# Shaping a nanobody against an ArsR-type domain

The starting design is a nanobody modelled with its CDR loops and part of its framework against an HTH arsR-type domain-containing protein from Chloroflexota.

Target: MTSATRKPTNVSMDESIKALLQSKVNSFIKWDLVRFFHDTPHAKDTADNIARYIGRDLRTVEHELESLVESDILLVERVSDMSVYYLINDSPTRELIHRFMEACHDRNFRVKVINQVIQAMQFSPRHDF

Starting nanobody: QVQLVESGGGLAQAGGSLRLSCAASGRTFSIELVAWFRQPPGKEREFVAAGFWREDITYYADSVKGRFTISRDNAKNTVYLQMNSLKPEDTAVYYCAAKVEDPRGYPASFAYWGQGTQVTVSS

Co-folded model of the target and the binder:
């Protein structure tokens, strides 16, 4: 059980989180992926398994995973003929992601995140949802 | 958990109007945001409009702003897309989709999709 009694009311979106959303976590699927890796920090798995865990199409998840590798949120490792993805071990990045995930418990903050992601979708040539 | 059913599509003349409905059932209390997407023939699915389930905040793609209006009827658990000044470019299959809150935290994406409803706008 998470901290259900917590009542965050005035969580602001600082510049580090704004930058994260503008260039790195700029789709709803990437948000799902970051949440997955935050909640399961030992996860090191293939795109196929990750897609199954978050309930999304494999092709779409592969694209978004590669984007998160390019933006230094995830790392990828070749194991035999398979690519396995895992959260970058960089402490400042992990702390930023944790702050973002904790702030997402606040509805007003989530409304701001949804606004940022919708804006990013309108400017993206990709069709990821 | 949540089911969505679109209706109201059909054939329209350029300059005409249609109203699409998206009826939600199941665990509708968990819905955070409902969005309309469309897929034109031979093209990728694109964002059209979105509205929060509880807040009076809406969003529109630039291509539909001023012509389309998203609204909701809380008593019927239904979201509407009023489409005015229709253009042949609005021809597409229209989908509604819902983003839900999940206490376990996995689905931030639009997890529930309707079957789609065809809108055809003749010139």
């Amino acid at each position: 059980m998470t901290s259900a009694t917590r009542k965050p009311t005035n969580v602001s979106m600082d510049e580090s989180i704004k930058a994260l959303l503008q260039s790195k976590v700029n789709s709803f699927i990437k948000w799902d992926l970051v949440r997955f890796f935050h909640d399961t920090p030992h996860a090191k798995d293939t795109a196929d398994n990750i897609a199954r865990y978050i309930g999304r199409d494999l092709r779409t998840v592969e694209h978004e995973l590669e984007s998160l590798v390019e933006s230094d949120i995830l790392l990828v490792e070749r194991v035999s003929d398979m690519s396995v993805y895992y959260l970058i071990n960089d402490s400042p990045t992990r702390e930023l992601i944790h702050r973002f995930m904790e702030a997402c418990h606040d509805r007003n903050f989530r409304v701001k995140v949804i606004n940022q992601v919708i804006q990013a979708m309108q400017f993206s040539p990709r069709h990821d949802f | 958990q949540v089911q969505l059913v679109e209706s109201g599509g059909g054939l329209a003349q350029a300059g005409g109007s249609l109203r699409l409905s998206c009826a939600a059932s199941g665990r509708t209390f968990s819905i955070e945001l409902v969005a309309w997407f469309r897929q034109p023939p031979g093209k990728e699915r694109e964002f059209v409009a979105a509205g929060f389930w509880r807040e009076d905040i809406t969003y529109y793609a630039d291509s539909v702003k001023g012509r389309f209006t998203i609204s909701r009827d809380n008593a019927k658990n239904t979201v509407y897309l009023q489409m005015n000044s229709l253009k042949p470019e609005d021809t597409a299959v229209y989908y509604c989709a819902a983003k839900v809150e999940d206490p376990r935290g996995y689905p931030a994406s639009f997890a529930y999709w309707g079957q789609g409803t065809q809108v055809t706008v003749s010139s």

Numbering runs sequentially along each chain, without an antibody scheme. CDR1, CDR2 and framework Phe47 lie along the target helix spanning Arg107 to Gln122. CDR3 reaches target Phe28, Trp31 and Asp32, while the framework meets the target loop bearing His127 and Phe129.

All structures and outcomes here are computed, and none has been measured. Each candidate is compared with its parent, the best design so far.

## The helix under CDR1 and CDR2

The first candidate is Leu33→Glu/Tyr59→Leu. In CDR1, Leu33 rests on target Ile114; in CDR2, Tyr59 covers target Asn115 and Ile118. Predicted binding falls, so the parent stays. Glu33 finds no stable partner, and Leu59 retains only target Asn115. Lost hydrophobic cover is a likely cause, though the two substitutions cannot be separated.

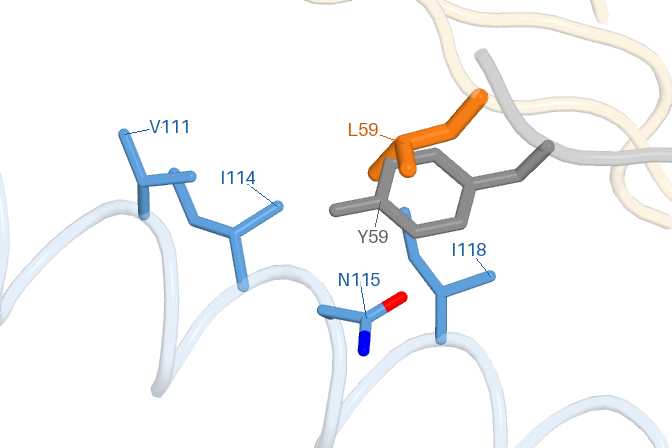
Tyr59→Leu near target Ile114, Asn115 and Ile118, with the old side chain gray, the new one orange and target residues blue. The close-ups each come from a single predicted structure, whose polar contacts are dashed; a bond that most other predictions lack is treated as absent in the text.

Phe52→Ile replaces a CDR2 ring lying against target Val111 and Ile114. This variant is expected to bind better and becomes the parent. Ile52 keeps only target Ile114, but binder Leu33 gains target Phe28 and Phe129, and binder Ala35 also reaches Phe129. The smaller side chain may let its neighbours settle closer.

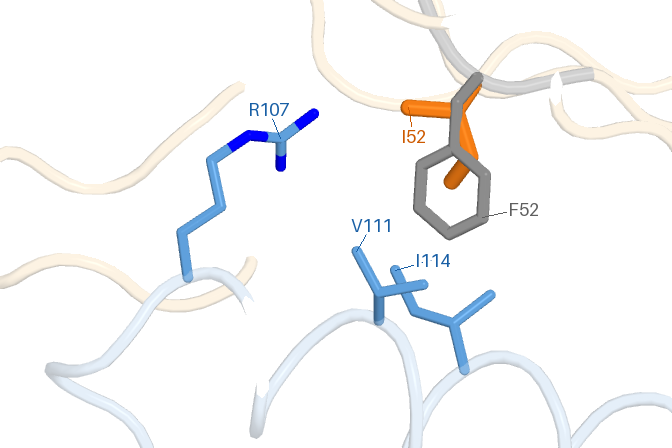
Phe52→Ile beside target Arg107, Val111 and Ile114.

## Around target Phe28 and Phe129

Lys99→Arg/Ala111→Val alters CDR3. Both original residues touch target Phe129, and Lys99 also contacts target Phe28 and forms a salt bridge with target Asp32. On this prediction the pair strengthens binding, and it is carried forward. Both replacements preserve these contacts, and Arg99 adds a hydrogen bond to the Phe129 backbone. That bond or valine's extra bulk could contribute.

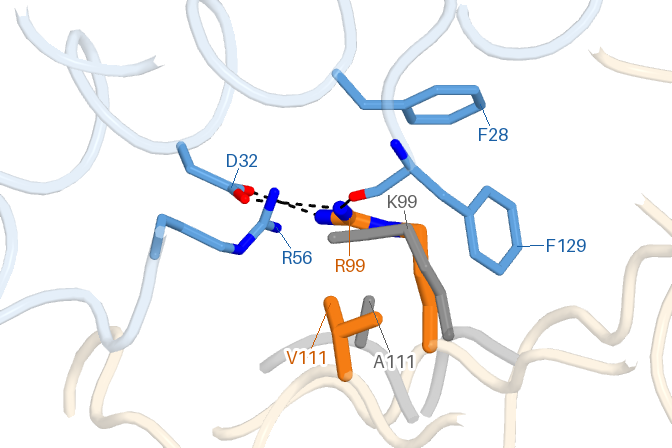
Lys99→Arg/Ala111→Val with target Phe28, Asp32, Arg56 and Phe129.

Next comes Leu33→Tyr/Tyr59→Phe. Leu33 sits among target Phe28, Ile114 and Phe129, while Tyr59 spans target Ile114, Asn115 and Ile118 and hydrogen-bonds to the target Val111 backbone. The predicted verdict is a severely impaired binder, which is set aside. The pose shifts, Tyr33 loses Phe28, and Phe59 loses Ile114 and the hydrogen bond. A ring may be too bulky at 33, but neither change is tested alone.

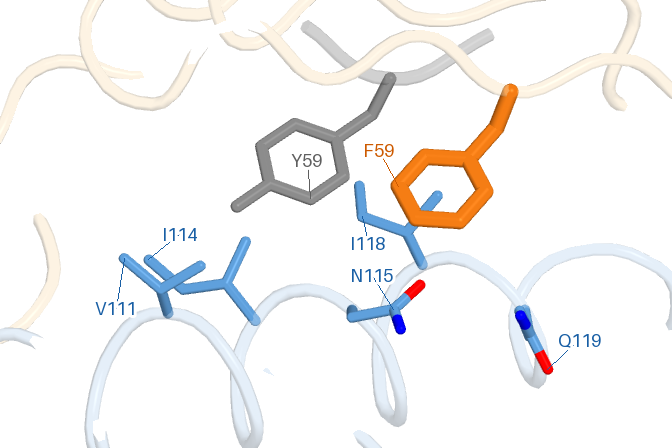
Tyr59→Phe beside target Val111, Ile114, Asn115 and Ile118.

## The CDR3 loop

Pro107→Gly changes a residue that only grazes target Tyr53, Ile54 and Gly55. The model suggests essentially unchanged binding, and the parent is kept. The Gly107 backbone hydrogen-bonds to target Arg35, but binder Glu32 loses its salt bridge with target Arg110, perhaps offsetting the gain.

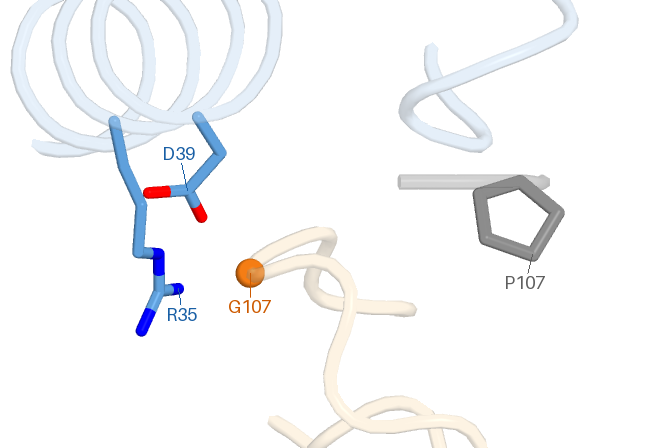
Pro107→Gly near target Arg35 and Asp39, with the old binder superposed on the new pose.

Phe110→Ser removes a ring that has no lasting target contact in this parent. With serine in place, predicted binding is about the same, so the parent stands. Ser110 hydrogen-bonds to target Asp32 and Arg56, while binder Tyr59 and Arg99 lose their bonds to the target backbone. The exchange appears roughly even.

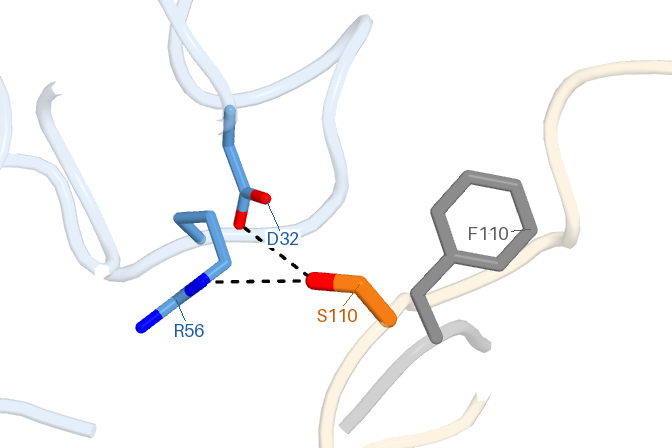
Phe110→Ser with target Asp32 and Arg56.

Arg99→Val replaces the side chain that lies against target Phe28 and Phe129 and pairs with target Asp32. Predicted binding drops sharply, and arginine stays. Val99 touches only Phe28, and the pose moves. This position probably needs length and positive charge: lysine and arginine can lay their carbon chains against the rings while reaching the carboxylate.

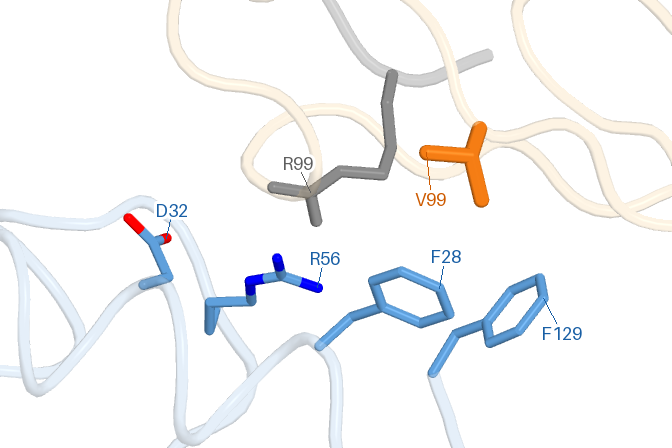
Arg99→Val among target Phe28, Asp32, Arg56 and Phe129.

In Glu101→Asp/Tyr106→Ser/Ala108→Leu, the original glutamate pairs with target Arg35, the tyrosine contacts target Asp32, Arg35, Phe36 and Ile54, and the alanine skims target Tyr53 to Gly55. The variant is expected to bind about as well and is not adopted. Asp101 hardly reaches Arg35 and Ser106 has no steady partner, but Leu108 packs against target Tyr53 and Ile54, possibly compensating.

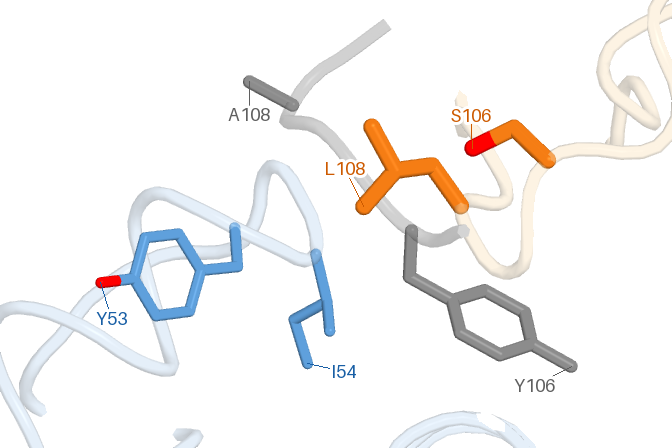
Tyr106→Ser and Ala108→Leu near target Tyr53 and Ile54, with the old binder superposed on the new pose.

Ala50→Phe/Tyr106→Phe/Pro107→Gly combines a CDR2 position just touching target Ile118 with the same tyrosine and proline in CDR3. On this prediction binding becomes much weaker, and the parent remains. Phe106 loses the tyrosine's contacts and Gly107 makes only glancing ones. Phe50 meets target Ile118 and Phe129, while binder Phe47 loses Ile118 and binder Phe37 loses target His127 and Asp128. Since Gly107 and Ser106 were each tolerated earlier, crowding by Phe50 is a plausible, unproven cause.

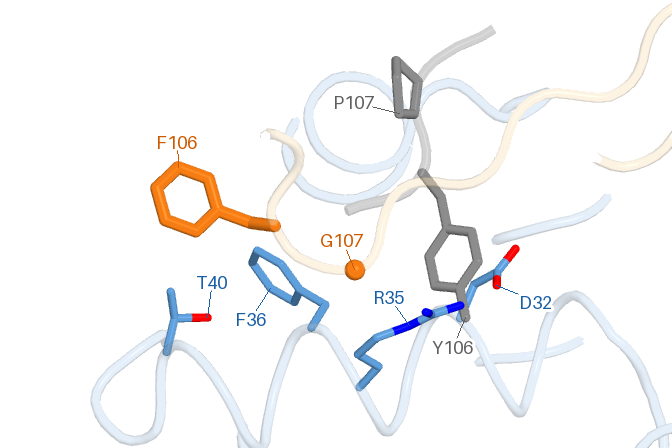
Tyr106→Phe and Pro107→Gly near target Asp32, Arg35 and Phe36, with the old binder superposed on the new pose.

Tyr106→Glu/Pro107→Leu/Ala108→Thr rewrites the stretch that covers target Arg35 and Phe36 and brushes target Tyr53 to Gly55. The computed verdict is an equivalent binder, leaving the parent in place. Glu106 and Leu107 hold no consistent contact, and Thr108 stays marginal. The interface seems to depend little on these side chains.

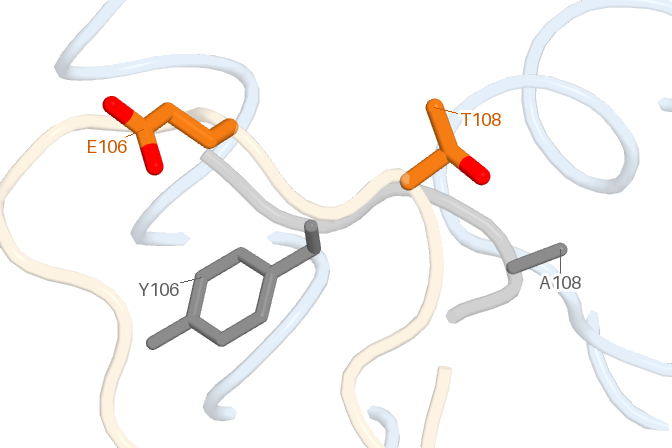
Tyr106→Glu and Ala108→Thr, with the old binder superposed on the new pose and no target residue close enough to draw.

## The edges of the interface

Val34→Met/Asp102→Thr/Phe110→Ser involves a CDR1 valine that scarcely reaches target Phe129 and two CDR3 residues without stable contacts. The model suggests better binding, and this candidate becomes the parent. Met34 and Thr102 remain peripheral, Ser110 hydrogen-bonds to target Asp32, and binder Glu101 gains a salt bridge with target Arg110. Serine alone was neutral, so the benefit may come indirectly from the other substitutions or from the combination.

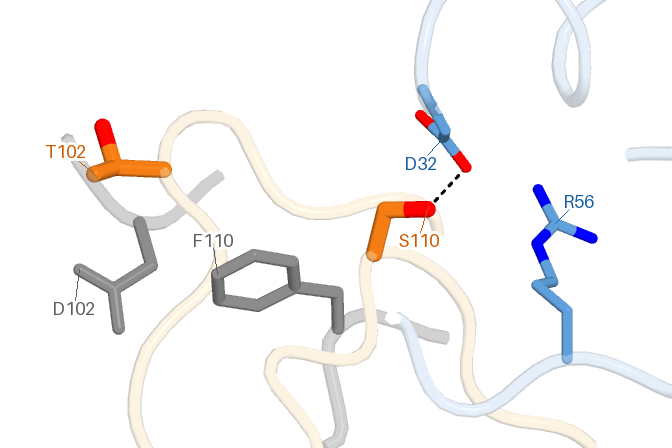
Asp102→Thr and Phe110→Ser, shown with target Asp32 and Arg56.

Glu55→Asp/Ser109→Glu shortens a CDR2 side chain that packs and pairs with target Arg107, and replaces a CDR3 serine at the fringe of target Ile54 and Gly55. With both in place, predicted binding matches that of the parent, which is retained. Asp55 keeps the salt bridge and Glu109 stays at the fringe. Charge appears to matter more than length at 55.

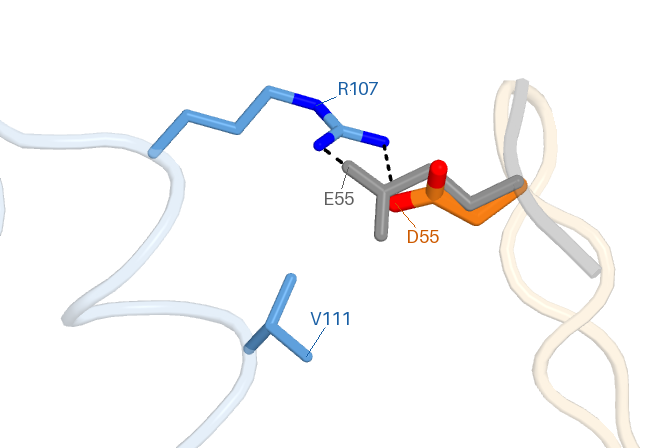
Glu55→Asp near target Arg107 and Val111.

## The central contacts

Tyr59→Asn/Arg99→Ile changes the tyrosine on target Ile114, Asn115 and Ile118 together with the arginine at target Phe28, Asp32 and Phe129. Predicted binding falls steeply, and both substitutions are dropped. The pose shifts, and Asn59 touches only target Gln119. Ile99 keeps both rings but, like valine, cannot form the salt bridge. This fits a need for positive charge, although Asn59 may share the responsibility.

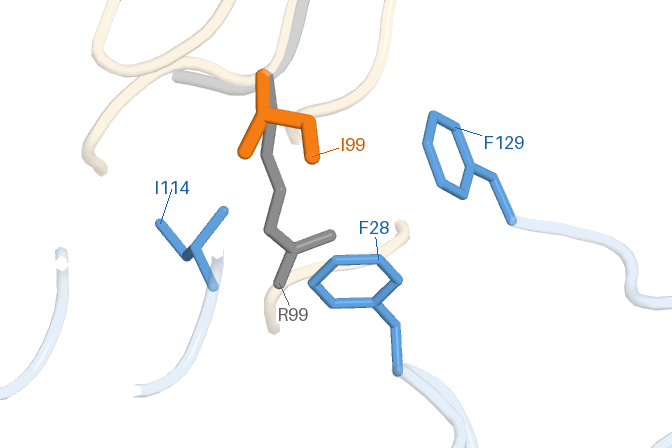
Arg99→Ile with target Phe28, Ile114 and Phe129, the old binder superposed on the new pose.

Ala35→Asn/Ile52→Pro alters a CDR1 contact with target Phe129 and a CDR2 contact with target Ile114. The variant is expected to bind far less well and is discarded. Asn35 still meets Phe129, Pro52 moves to target Val111, and binder Phe37 loses target His127 and Asp128. Asparagine may be too polar for this pocket, or proline may distort CDR2.

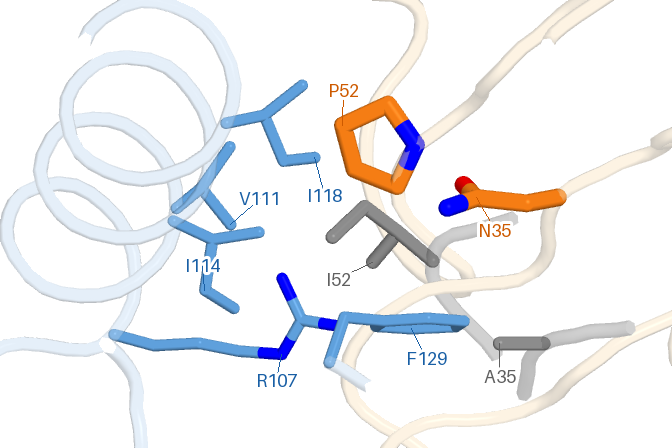
Ala35→Asn/Ile52→Pro with target Val111, Ile114, Ile118 and Phe129.

Tyr59→Ser changes only the residue spanning target Ile114, Asn115 and Ile118. On this prediction binding weakens, so tyrosine stays. Ser59 touches target Ile118 and Gln119 and hydrogen-bonds to the Ile118 backbone, but gives up Ile114 and Asn115. Binder Phe47 also loses Ile118. The new bond apparently cannot replace the ring's broad coverage.

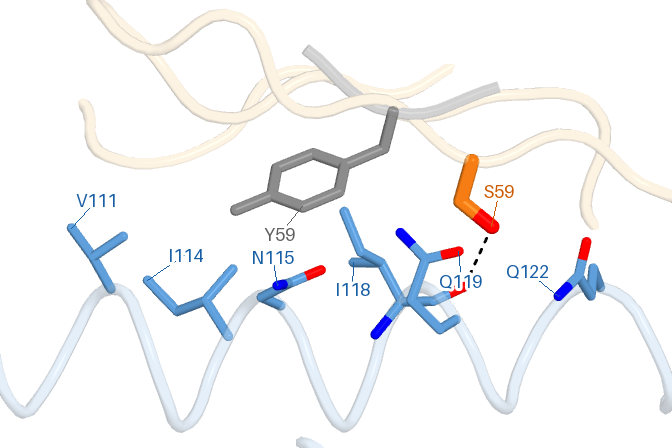
Tyr59→Ser along target Ile114, Asn115, Ile118 and Gln119.

## CDR3 and the target's arginines

Ala98→Tyr/Tyr106→Lys replaces a CDR3 alanine in faint contact with target Phe129 and the tyrosine now resting on target Tyr53. The predicted verdict is a greatly impaired binder, and the parent is kept. Tyr98 adds no firm contact, Lys106 has no steady partner, and binder Ala108 loses its backbone hydrogen bond with Tyr53. Position 106 has tolerated lost contacts before, so these changes hardly explain the decline. Bulk at 98 or positive charge near the target's arginines might.

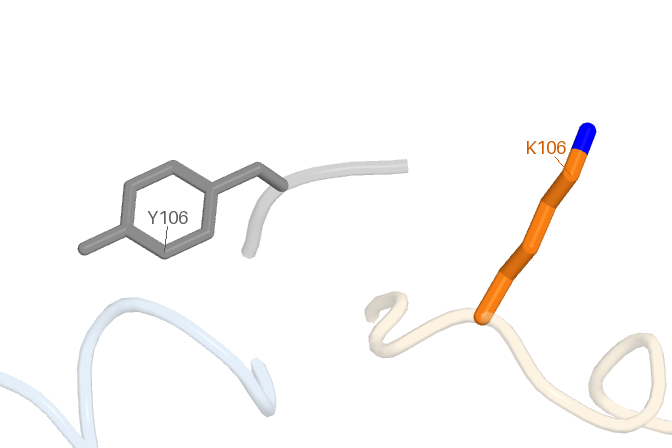
Tyr106→Lys, with the old binder superposed on the new pose and no target residue near enough to draw.

Arg54→Leu/Ser110→His changes a CDR2 arginine that grazes target Arg107 and the serine bonded to target Asp32. The model suggests much poorer binding, and the candidate is not kept. Leu54 has no lasting contact, and His110 lies against target Asp32 and Arg35 without the hydrogen bond. Binder Tyr106 and Ala108 both release target Tyr53. CDR3 may be displaced, but phenylalanine was tolerated at 110, so size alone is a poor explanation.

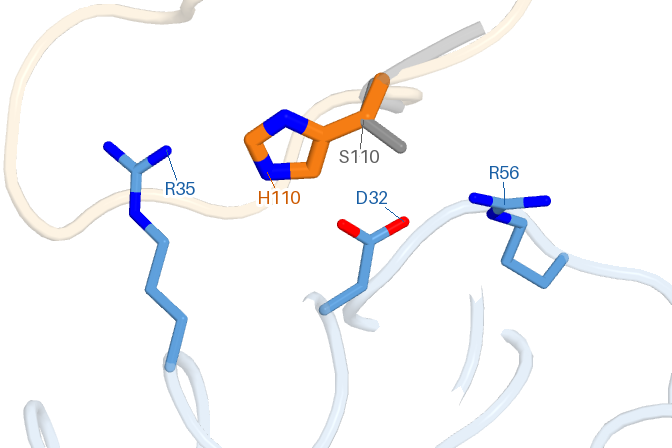
Ser110→His with target Asp32, Arg35 and Arg56.

## The resulting design

The best design carries Val34→Met/Phe52→Ile/Lys99→Arg/Asp102→Thr/Phe110→Ser/Ala111→Val. It is predicted to bind far better than the starting nanobody, with a confidently modelled interface.

Final nanobody: QVQLVESGGGLAQAGGSLRLSCAASGRTFSIELMAWFRQPPGKEREFVAAGIWREDITYYADSVKGRFTISRDNAKNTVYLQMNSLKPEDTAVYYCAARVETPRGYPASSVYWGQGTQVTVSS

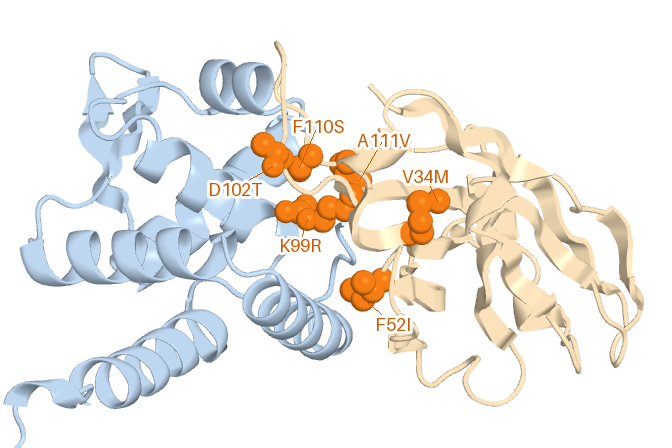
The whole final complex, with the target pale blue, the binder pale orange and side chains that differ from the start as orange spheres.

## What this target wants from a binder

The predictions favor close hydrophobic packing around target Phe28, Ile114, Ile118 and Phe129. Binder Leu33, Ala35, Ile52 and Val111 supply compact side chains, Tyr59 covers the helix, and framework Phe37, Phe47 and Trp113, never varied here, meet the loop around target Phe129.

They also favor a long, positive side chain at binder position 99, paired with target Asp32. Acids at binder positions 32, 55 and 101 complement target Arg107 and Arg110, and serine at 110 offers a hydrogen bond, though it brings no predicted gain alone. Binder positions 106 to 109 accept considerable variation.

The clearest things to avoid are a short, uncharged residue at 99 and a small one at 59. Rings at 33, 50 or 98, charge at 33, asparagine at 35, proline at 52, leucine at 54, lysine at 106 and histidine at 110 also deserve caution, although each appears only in a combination predicted to weaken binding.